# Designing a nanobody against a Mucilaginibacter sigma-24 subunit

The target is the RNA polymerase sigma-24 subunit (ECF subfamily) from Mucilaginibacter.

Target sequence: MPLYKELADDQILQSWISGDDQAFAEIYNRYWKRLVALAYTHTKDKFLAEEITQEVFLSLLNRKDSLKILTLSAYLNSAVKFAIYKYIYSRNRRIEIFNAVTKNAKGELPDEIVHAKFLNEYLNDVINKLPEKCRMAYGYSREMGLSTKQIAELMGISERTVEYHILKALNTLKIHLKEFLMIVTIVKFLSNIK

Starting nanobody, numbered sequentially along the chain: QVQLVESGGGLVQAGGSLRLSCAASGSIGRVRLMGWYRQAPGKQRELVATIFGGHVPYYADSVKGRFTISRDNAKNTVYLQMNSLKPEDTAVYYCRHRRLERNYRLRYWGQGTQVTVSS

A model of the two together, with the target as the first chain:
């Protein structure tokens, strides 16, 4: 056998899926620094970036028998980005909403920028409350640009099921977008009565 | 469920060696990604080394060639052999177990074991 470091991603991935745990150690070593750096770019916290990256590798281990991965690097990058969004929304929901409110009280942001910021926060909250599979499929499609076929392969489900999850996520977001816009209109109306 | 007890720390002169132990009790599960972390005063906790089964996928660059992580499966114990110790290695060292069924918020941090390297 050639040295594991000399194997292409496809070869090392197939060796791991076939039961070679040393091949998994090579995947981890090959990608660790790159994925931590990606997570750090968004979290600005090295310990958190390492925790997120370890969670991605643990998830990969758990899905070994159910996933068909076409491109290992694309899968791992997408998994890290999704894990970052999941963490940031759950942890930073309280902090970022509070900071946005306190910065708005300082009062120099244009209304369009403020509404876009609140809209993004509002919709991210809706996304995080979606059923897990809907949230994953939506994130892969809209945030990472993956095709329905690629998402189906990553998630181990049919393309029809991926389409269902994406449509359910989009319909939920559409309803909440309408609710958000109504709230903004009411707040602007009440502010103008004075 | 899983209890982790670190031991083997102490005071050592630069260039010396220490061997840390991490004994695990309770249900560990089938797939185990275990690691050593350290936290120096005023610094953030950092990952030092990772072990999966009997395989070592990761050492931090600052410790490569000097530290060796190993595992005794029969005793559910993970070791960190630390050689050529430097004052920069002074920290509290923590062992950690990651299970497949847990999310990224694992709570099993023990008290750690203090390693102090004098110049």
């Amino acid at each position: 056998m050639p040295l594991y470091k000399e194997l292409a991603d496809d070869q090392i991935l197939q060796s791991w899926i076939s039961g070679d745990d040393q091949a998994f150690a090579e995947i981890y070593n090959r990608y660790w620094k790159r994925l931590v750096a990606l997570a750090y770019t968004h979290t600005k916290d090295k310990f958190l970036a390492e925790e997120i990256t370890q969670e991605v590798f643990l998830s990969l281990l758990n899905r070994k028998d159910s996933l068909k991965i076409l491109t290992l690097s694309a899968y791992l990058n997408s998994a890290v980005k999704f894990a970052i969004y999941k963490y940031i929304y759950s942890r930073n929901r309280r902090i970022e909403i509070f900071n946005a409110v306190t910065k708005n009280a300082k009062g120099e942001l244009p209304d369009e920028i403020v509404h876009a910021k609140f809209l993004n926060e509002y919709l991210n909250d809706v996304i995080n409350k979606l059923p897990e599979k809907c949230r994953m499929a939506y994130g892969y499609s809209r945030e990472m640009g993956l095709s329905t076929k690629q998402i189906a392969e990553l998630m181990g489900i049919s393309e029809r099921t991926v389409e269902y999850h994406i449509l359910k996520a989009l319909n939920t977001l559409k309803i909440h977008l309408k609710e958000f816009l109504m709230i903004v209109t009411i707040v602007k109306f009440l502010s103008n009565i004075k | 469920q899983v209890q982790l007890v670190e031991s083997g720390g102490g005071l050592v002169q630069a260039g010396g060696s220490l061997r840390l132990s991490c004994a695990a009790s309770g249900s560990i599960g089938r797939v185990r990604l275990m690691g050593w972390y350290r936290q120096a005063p005023g610094k953030q906790r950092e990952l030092v080394a990772t072990i999966f089964g009997g395989h070592v996928p990761y050492y931090a660059d600052s410790v490569k060639g000097r530290f060796t992580i190993s595992r005794d499966n029969a005793k559910n114990t993970v070791y960190l052999q630390m050689n050529s110790l430097k004052p920069e290695d002074t920290a509290v060292y923590y062992c950690r177990h990651r299970r497949l069924e847990r999310n990224y918020r694992l709570r099993y941090w023990g008290q750690g074991t203090q390693v102090t390297v004098s110049s």

All structures and binding changes here are computational predictions, unconfirmed by measurement.

## The CDR loops and the target's helices

Problem. Step 1 makes V31L+F52N+L100S in the starting nanobody, our first template. How does predicted affinity respond?

Solution. It decreases sharply, and the model cannot place the variant reliably. In the template, CDR2's F52 rests on target D21, F24 and L61, and CDR3's L100 on target L58, L61 and N62; CDR1's V31 has no stable partner. Small polar replacements plausibly leave this largely hydrophobic surface uncovered. The template stays.

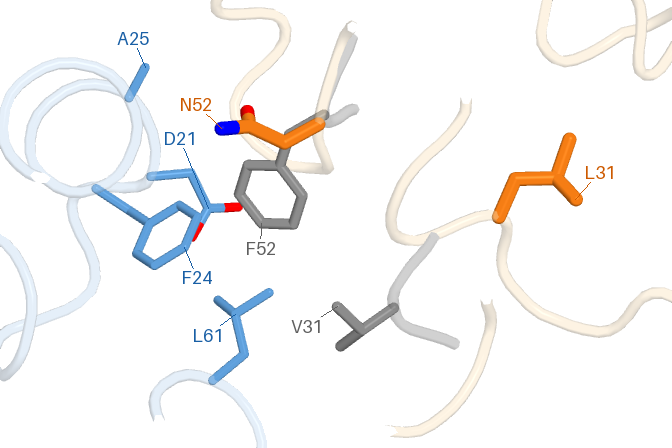
F52N and V31L overlaid on the earlier pose near target D21, F24, A25 and L61, with old side chains gray, new ones orange and target residues blue. In every panel, a dashed line is a polar contact in that particular model; the text counts only contacts that most of the models share.

Problem. Step 2 tries G53P+Y58N+R105I. What does the calculation make of it?

Solution. The variant is favored and becomes the template. The pose shifts, and CDR2's P53 meets target L58 and L61, where glycine made no lasting contact. Nearby, binder N58 hydrogen-bonds to target Y28 but loses tyrosine's contact with target W32. CDR3's I105 lies against target E55, whereas arginine only grazed target Y87. Added nonpolar contact may help, but no replacement is isolated.

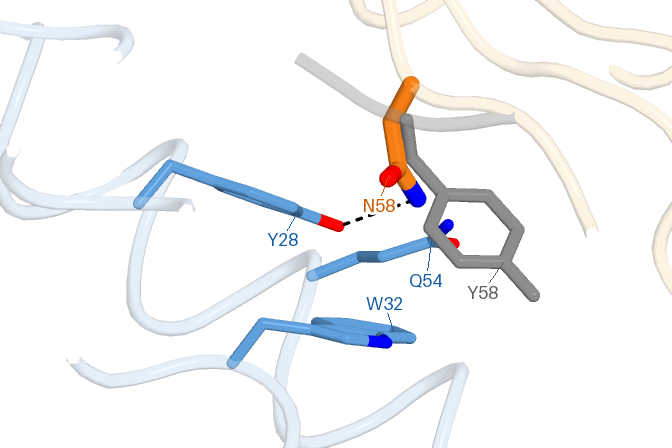
Y58N with target Y28, W32 and Q54, the old binder overlaid on the new pose.

Problem. Is N58R+R96L+N103Q, in step 3, more or less likely to bind?

Solution. Less likely, by the model, so the template stands. In a shifted pose, binder R58 reaches target Y28 and W32 but lacks asparagine's hydrogen bond. In CDR3, L96 forfeits the salt bridge to target E51, and Q103 loses a backbone hydrogen bond with target K86. Removing a positive charge from an acidic patch is one plausible cost.

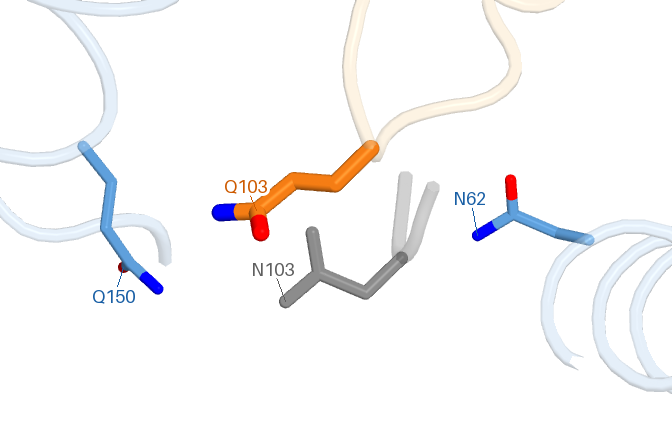
N103Q with target N62 and Q150, the old binder overlaid on the new pose.

Problem. Step 4 introduces L33I+P53I+N103G. What is the effect?

Solution. It is predicted to be strongly deleterious and is dropped. CDR1's I33 touches target Q54 and L58 just as leucine did. However, the pose moves, binder I53 loses proline's hold on target L58 and L61, and G103 has no steady partner. Proline may shape CDR2 in a way that another hydrophobic residue cannot.

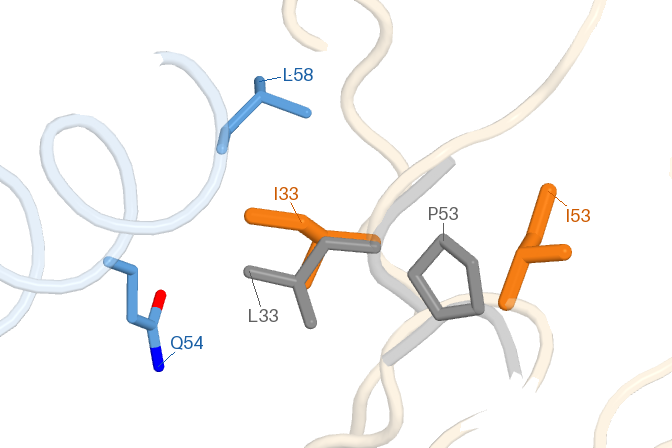
L33I and P53I with target Q54 and L58, the old binder overlaid on the new pose.

Problem. How does L33I+R98Y+I105L fare in step 5?

Solution. The calculation heavily disfavors it and finds no trustworthy pose. In the template, which stays, CDR3's R98 forms salt bridges with target E51 and E55 and a hydrogen bond with Q54. Tyrosine cannot supply that charge. This seems more disruptive than exchanging leucine and isoleucine at binder positions 33 and 105, though their effects are not separated.

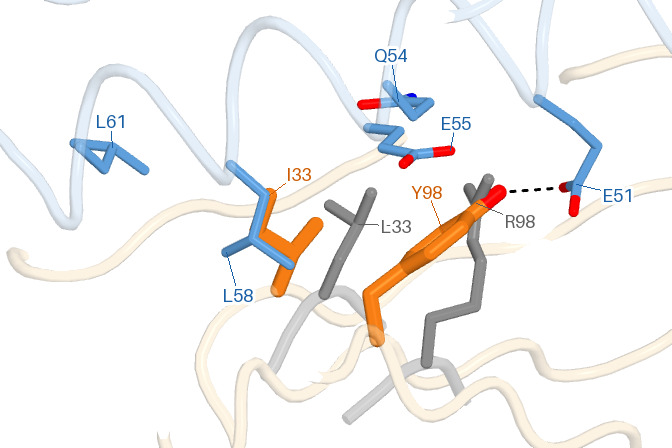
R98Y and L33I with target E51, Q54, E55, L58 and L61.

Problem. Step 6 combines F52M+R98N+L100N. Where does predicted affinity go?

Solution. It stays about level, and the template is unchanged. The pose shifts, with binder M52 keeping phenylalanine's contacts to target F24, Y28 and L58 but missing F57. Binder N98 gives up both salt bridges and lies on target L58. Binder N100 adds hydrogen bonds to target N62, which leucine merely touched, and to the L58 backbone. These may offset the losses, so R98 is not indispensable in every setting.

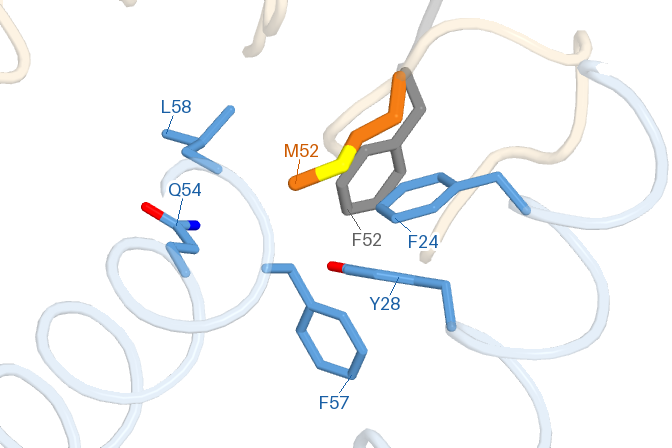
F52M with target F24, Y28, Q54, F57 and L58, the old binder overlaid on the new pose.

## CDR2 and its surroundings

Problem. What follows from L33V+V56P+R98T in step 7?

Solution. The variant is far less likely to bind, by the model, and its placement is uncertain. Valine shortens binder residue 33, which touched target Q54 and L58. Proline constrains CDR2 where V56 met target F24 and A25, and threonine removes R98's charge. Any of these could contribute, and none is kept.

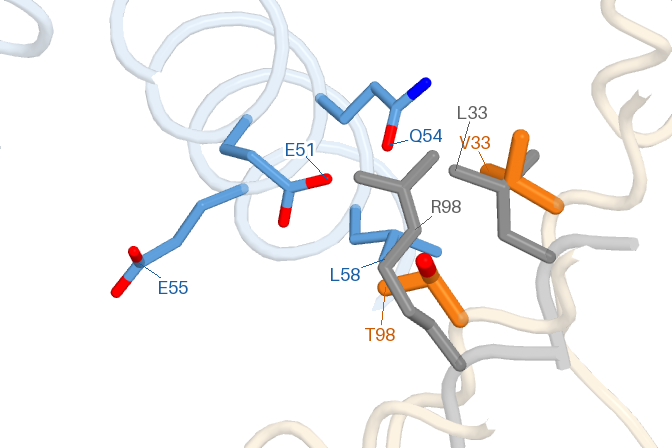
R98T and L33V with target E51, Q54, E55 and L58.

Problem. Step 8 makes V56A alone. How does the smaller side chain do?

Solution. Predicted affinity decreases steeply, no dependable pose emerges, and valine stays. Binder V56 sits against target F24 and A25. Alanine lacks two of its methyl groups, which suggests that this spot needs nonpolar bulk or the backbone preference of a branched residue.

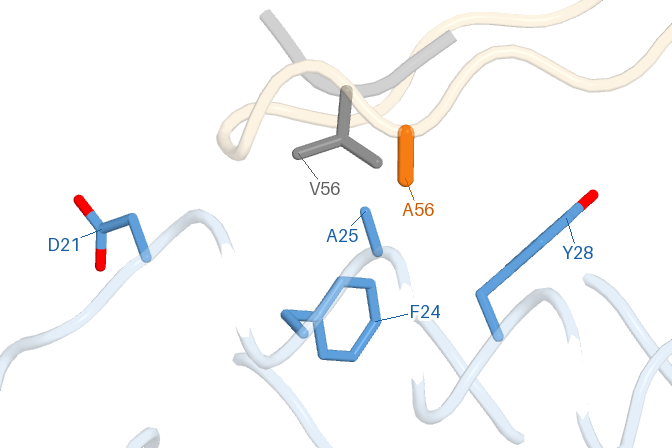
V56A with target D21, F24, A25 and Y28.

Problem. Step 9 tests T50S in CDR2. What does removing this methyl group do?

Solution. The replacement is predicted to be neutral and is not adopted. Both threonine and serine hydrogen-bond to target Q54. With the hydroxyl preserved, the methyl appears to matter little.

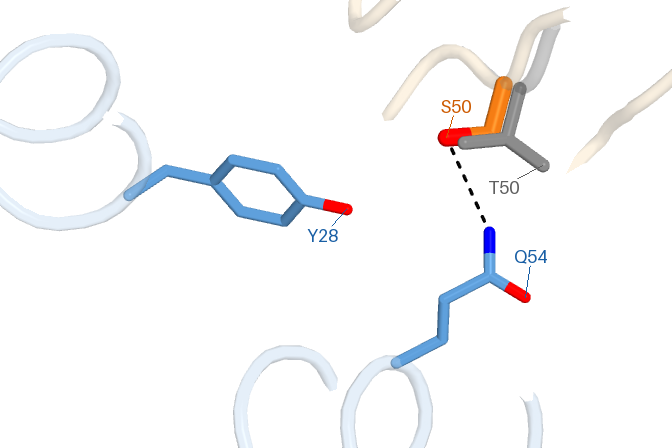
T50S with target Y28 and Q54.

## CDR3 and CDR2 on neighboring patches

Problem. Step 10 puts R96S+N103L+R107P into CDR3. How is it judged?

Solution. It is strongly disfavored by the calculation, which cannot settle on a pose. The template, which stays, pairs R96 with target E51 and R107 with target E55, while N103 makes a backbone hydrogen bond with target K86. Removing two charges opposite the glutamates is a likely cost, and proline may also distort the loop.

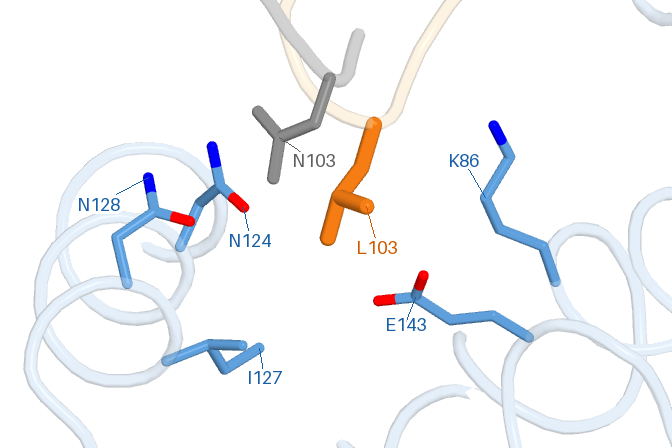
N103L with target K86, N124, I127, N128 and E143.

Problem. What does the single CDR2 replacement N58F do in step 11?

Solution. Predicted affinity increases, giving a new template. Binder F58 gives up asparagine's hydrogen bond to target Y28 but lies against both Y28 and W32. Framework L47 also regains contact with target W32. An aromatic ring appears to suit this aromatic surface better than a small amide does.

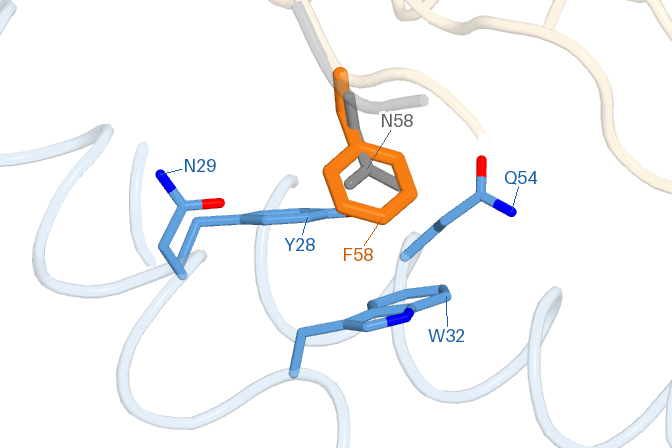
N58F with target Y28, N29, W32 and Q54.

Problem. Step 12 applies F52M+R98S+R102Q. What is the verdict?

Solution. The combination is predicted to be highly deleterious and is discarded. Of phenylalanine's target partners F24, Y28, F57 and L58, binder M52 keeps only Y28. Binder S98 loses the salt bridges, and CDR3's Q102 loses arginine's hydrogen bond to target N128, though it also ends a like-charge approach to target R135. Unlike step 6, no new hydrogen bonds at binder position 100 are there to compensate.

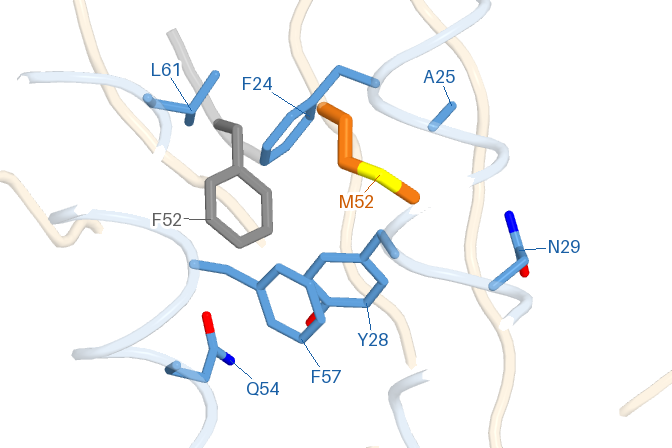
F52M with target F24, A25, Y28, N29, Q54, F57 and L61.

Problem. How does the model rate F52W+P57T+L100I in step 13?

Solution. This variant is more likely to bind, by the model, and becomes the template. Binder W52 keeps phenylalanine's partners and adds target Q54 and L61. Binder I100 touches target L58 and S59 as well as leucine's partner, N62. Neither proline nor threonine at CDR2 position 57 makes steady contact. Fuller coverage around target L58 probably helps, although the credit cannot be divided.

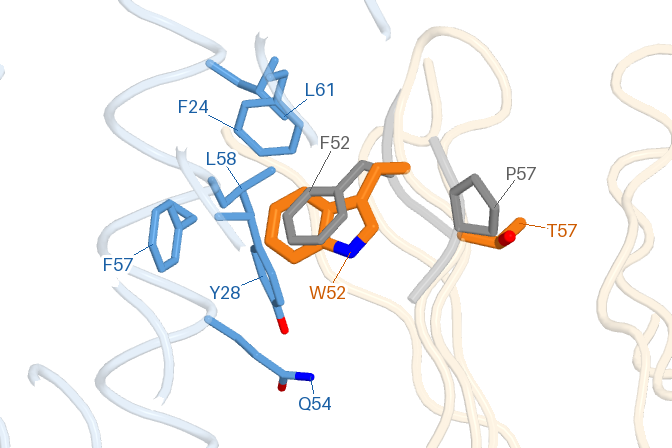
F52W and P57T with target F24, Y28, Q54, F57, L58 and L61.

Problem. Step 14 alters CDR3 with R96H+Y104V+R107K. What happens?

Solution. Predicted affinity decreases, so the template holds. Binder H96 only brushes target E51, losing arginine's salt bridge. Binder K107 pairs with target E51, whereas R107 paired with E55. Binder V104 loses tyrosine's contact with target N128. Weaker charge pairing and the missing ring could both matter.

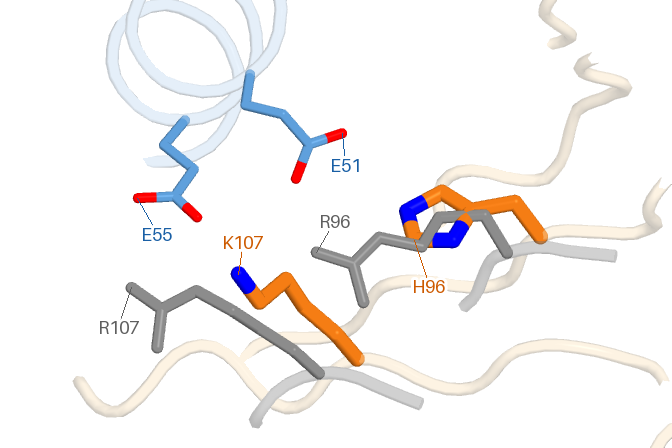
R107K and R96H with target E51 and E55.

## The face around target Y28 and the acidic patch

Problem. Step 15 brings together F58N+N103G+Y104D. Which way does the calculation lean?

Solution. It disfavors the variant, which is set aside. In a shifted pose, binder N58 hydrogen-bonds to target Y28 but loses the ring's contact with target A25. Binder G103 and D104 make no steady contact, whereas asparagine grazed target N128 and tyrosine rested on it. Both CDR2 and CDR3 thus lose an aromatic contact, a plausible cause.

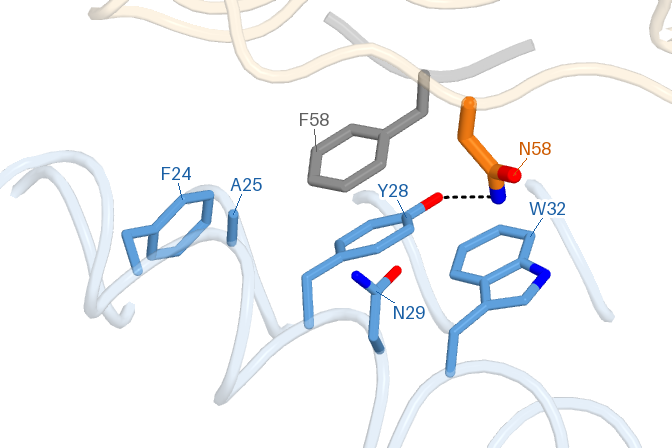
F58N with target F24, A25, Y28, N29 and W32, the old and new side chains at binder position 58.

Problem. In step 16, what does F58N do by itself?

Solution. It is predicted to be severely deleterious, and phenylalanine stays. The hydrogen bond to target Y28 returns, but contact with target A25 goes, as does binder R107's salt bridge to target E55. This agrees with step 11 in favoring the ring. The contacts do not explain why the drop exceeds that of step 15.

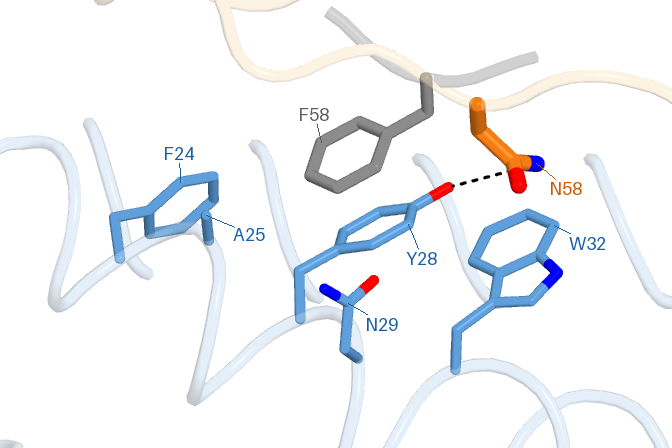
F58N with target F24, A25, Y28, N29 and W32.

Problem. Step 17 tries L33F+R98N+N103L. How does it compare with the template?

Solution. It is less likely to bind, by the model, and is not carried forward. Binder F33 adds target Q54 to leucine's contact with L58, while L103 only skims target R135. Binder N98 trades its predecessor's bonds to target E51, Q54 and E55 for contact with L58. That loss may outweigh the gains, with no N100 here to offset it.

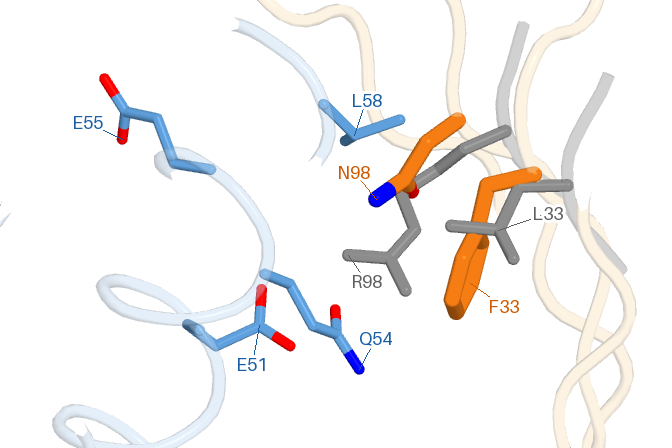
R98N and L33F with target E51, Q54, E55 and L58.

Problem. What does V56P+F58V+R107D do in step 18?

Solution. Predicted affinity decreases greatly, and the template remains. Binder P56 touches target F24 and A25 instead of D21 and A25, while V58 keeps target Y28 but loses A25. Binder D107 replaces the salt bridge to target E55 with a negative charge near target E51. Repulsion and the lost ring are both reasonable explanations.

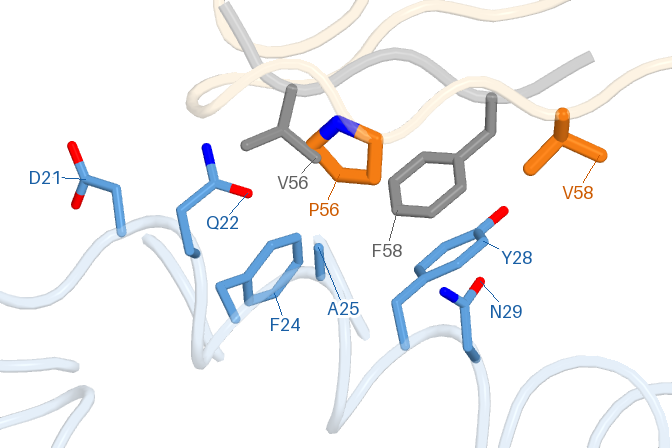
V56P and F58V with target D21, Q22, F24, A25, Y28 and N29.

## The whole interface

The best design is the template from step 13, carrying F52W+G53P+P57T+Y58F+L100I+R105I relative to the start. Its modelled interface is confident, and its predicted affinity is far higher than the starting nanobody's.

Final sequence: QVQLVESGGGLVQAGGSLRLSCAASGSIGRVRLMGWYRQAPGKQRELVATIWPGHVTFYADSVKGRFTISRDNAKNTVYLQMNSLKPEDTAVYYCRHRRIERNYILRYWGQGTQVTVSS

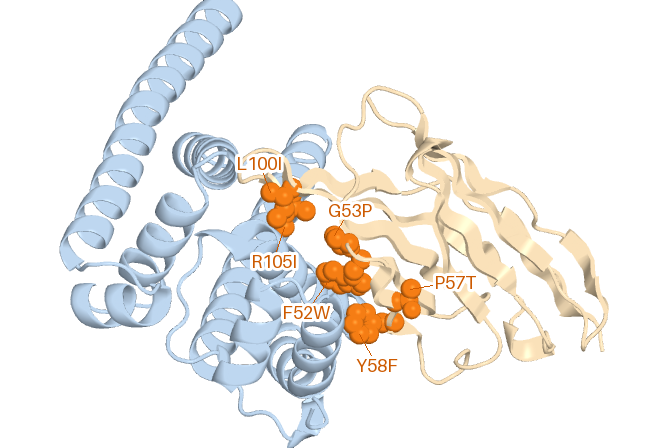
The final complex, with the target pale blue, the binder pale orange and side chains that differ from the start as orange spheres.

On the target's hydrophobic face, the predictions favor a large aromatic at binder position 52, covering target F24, Y28, F57, L58 and L61. They favor phenylalanine over asparagine at binder 58, beside target A25 and Y28, and valine over alanine at 56. Both preferences rest on single replacements. Binder P53 and I100, near target L61 and L58, appear useful but were introduced only in combinations.

Opposite target E51 and E55, the predictions favor arginines at binder positions 96, 98 and 107. Framework Y37 adds hydrogen bonds to target E51 and Q54, and joins W109 against target F47, though neither binder residue was varied.

The calculations argue against shrinking the CDR2 side chains at 52, 56 and 58, placing an acid near the target's glutamates, or removing those arginines without compensating contacts.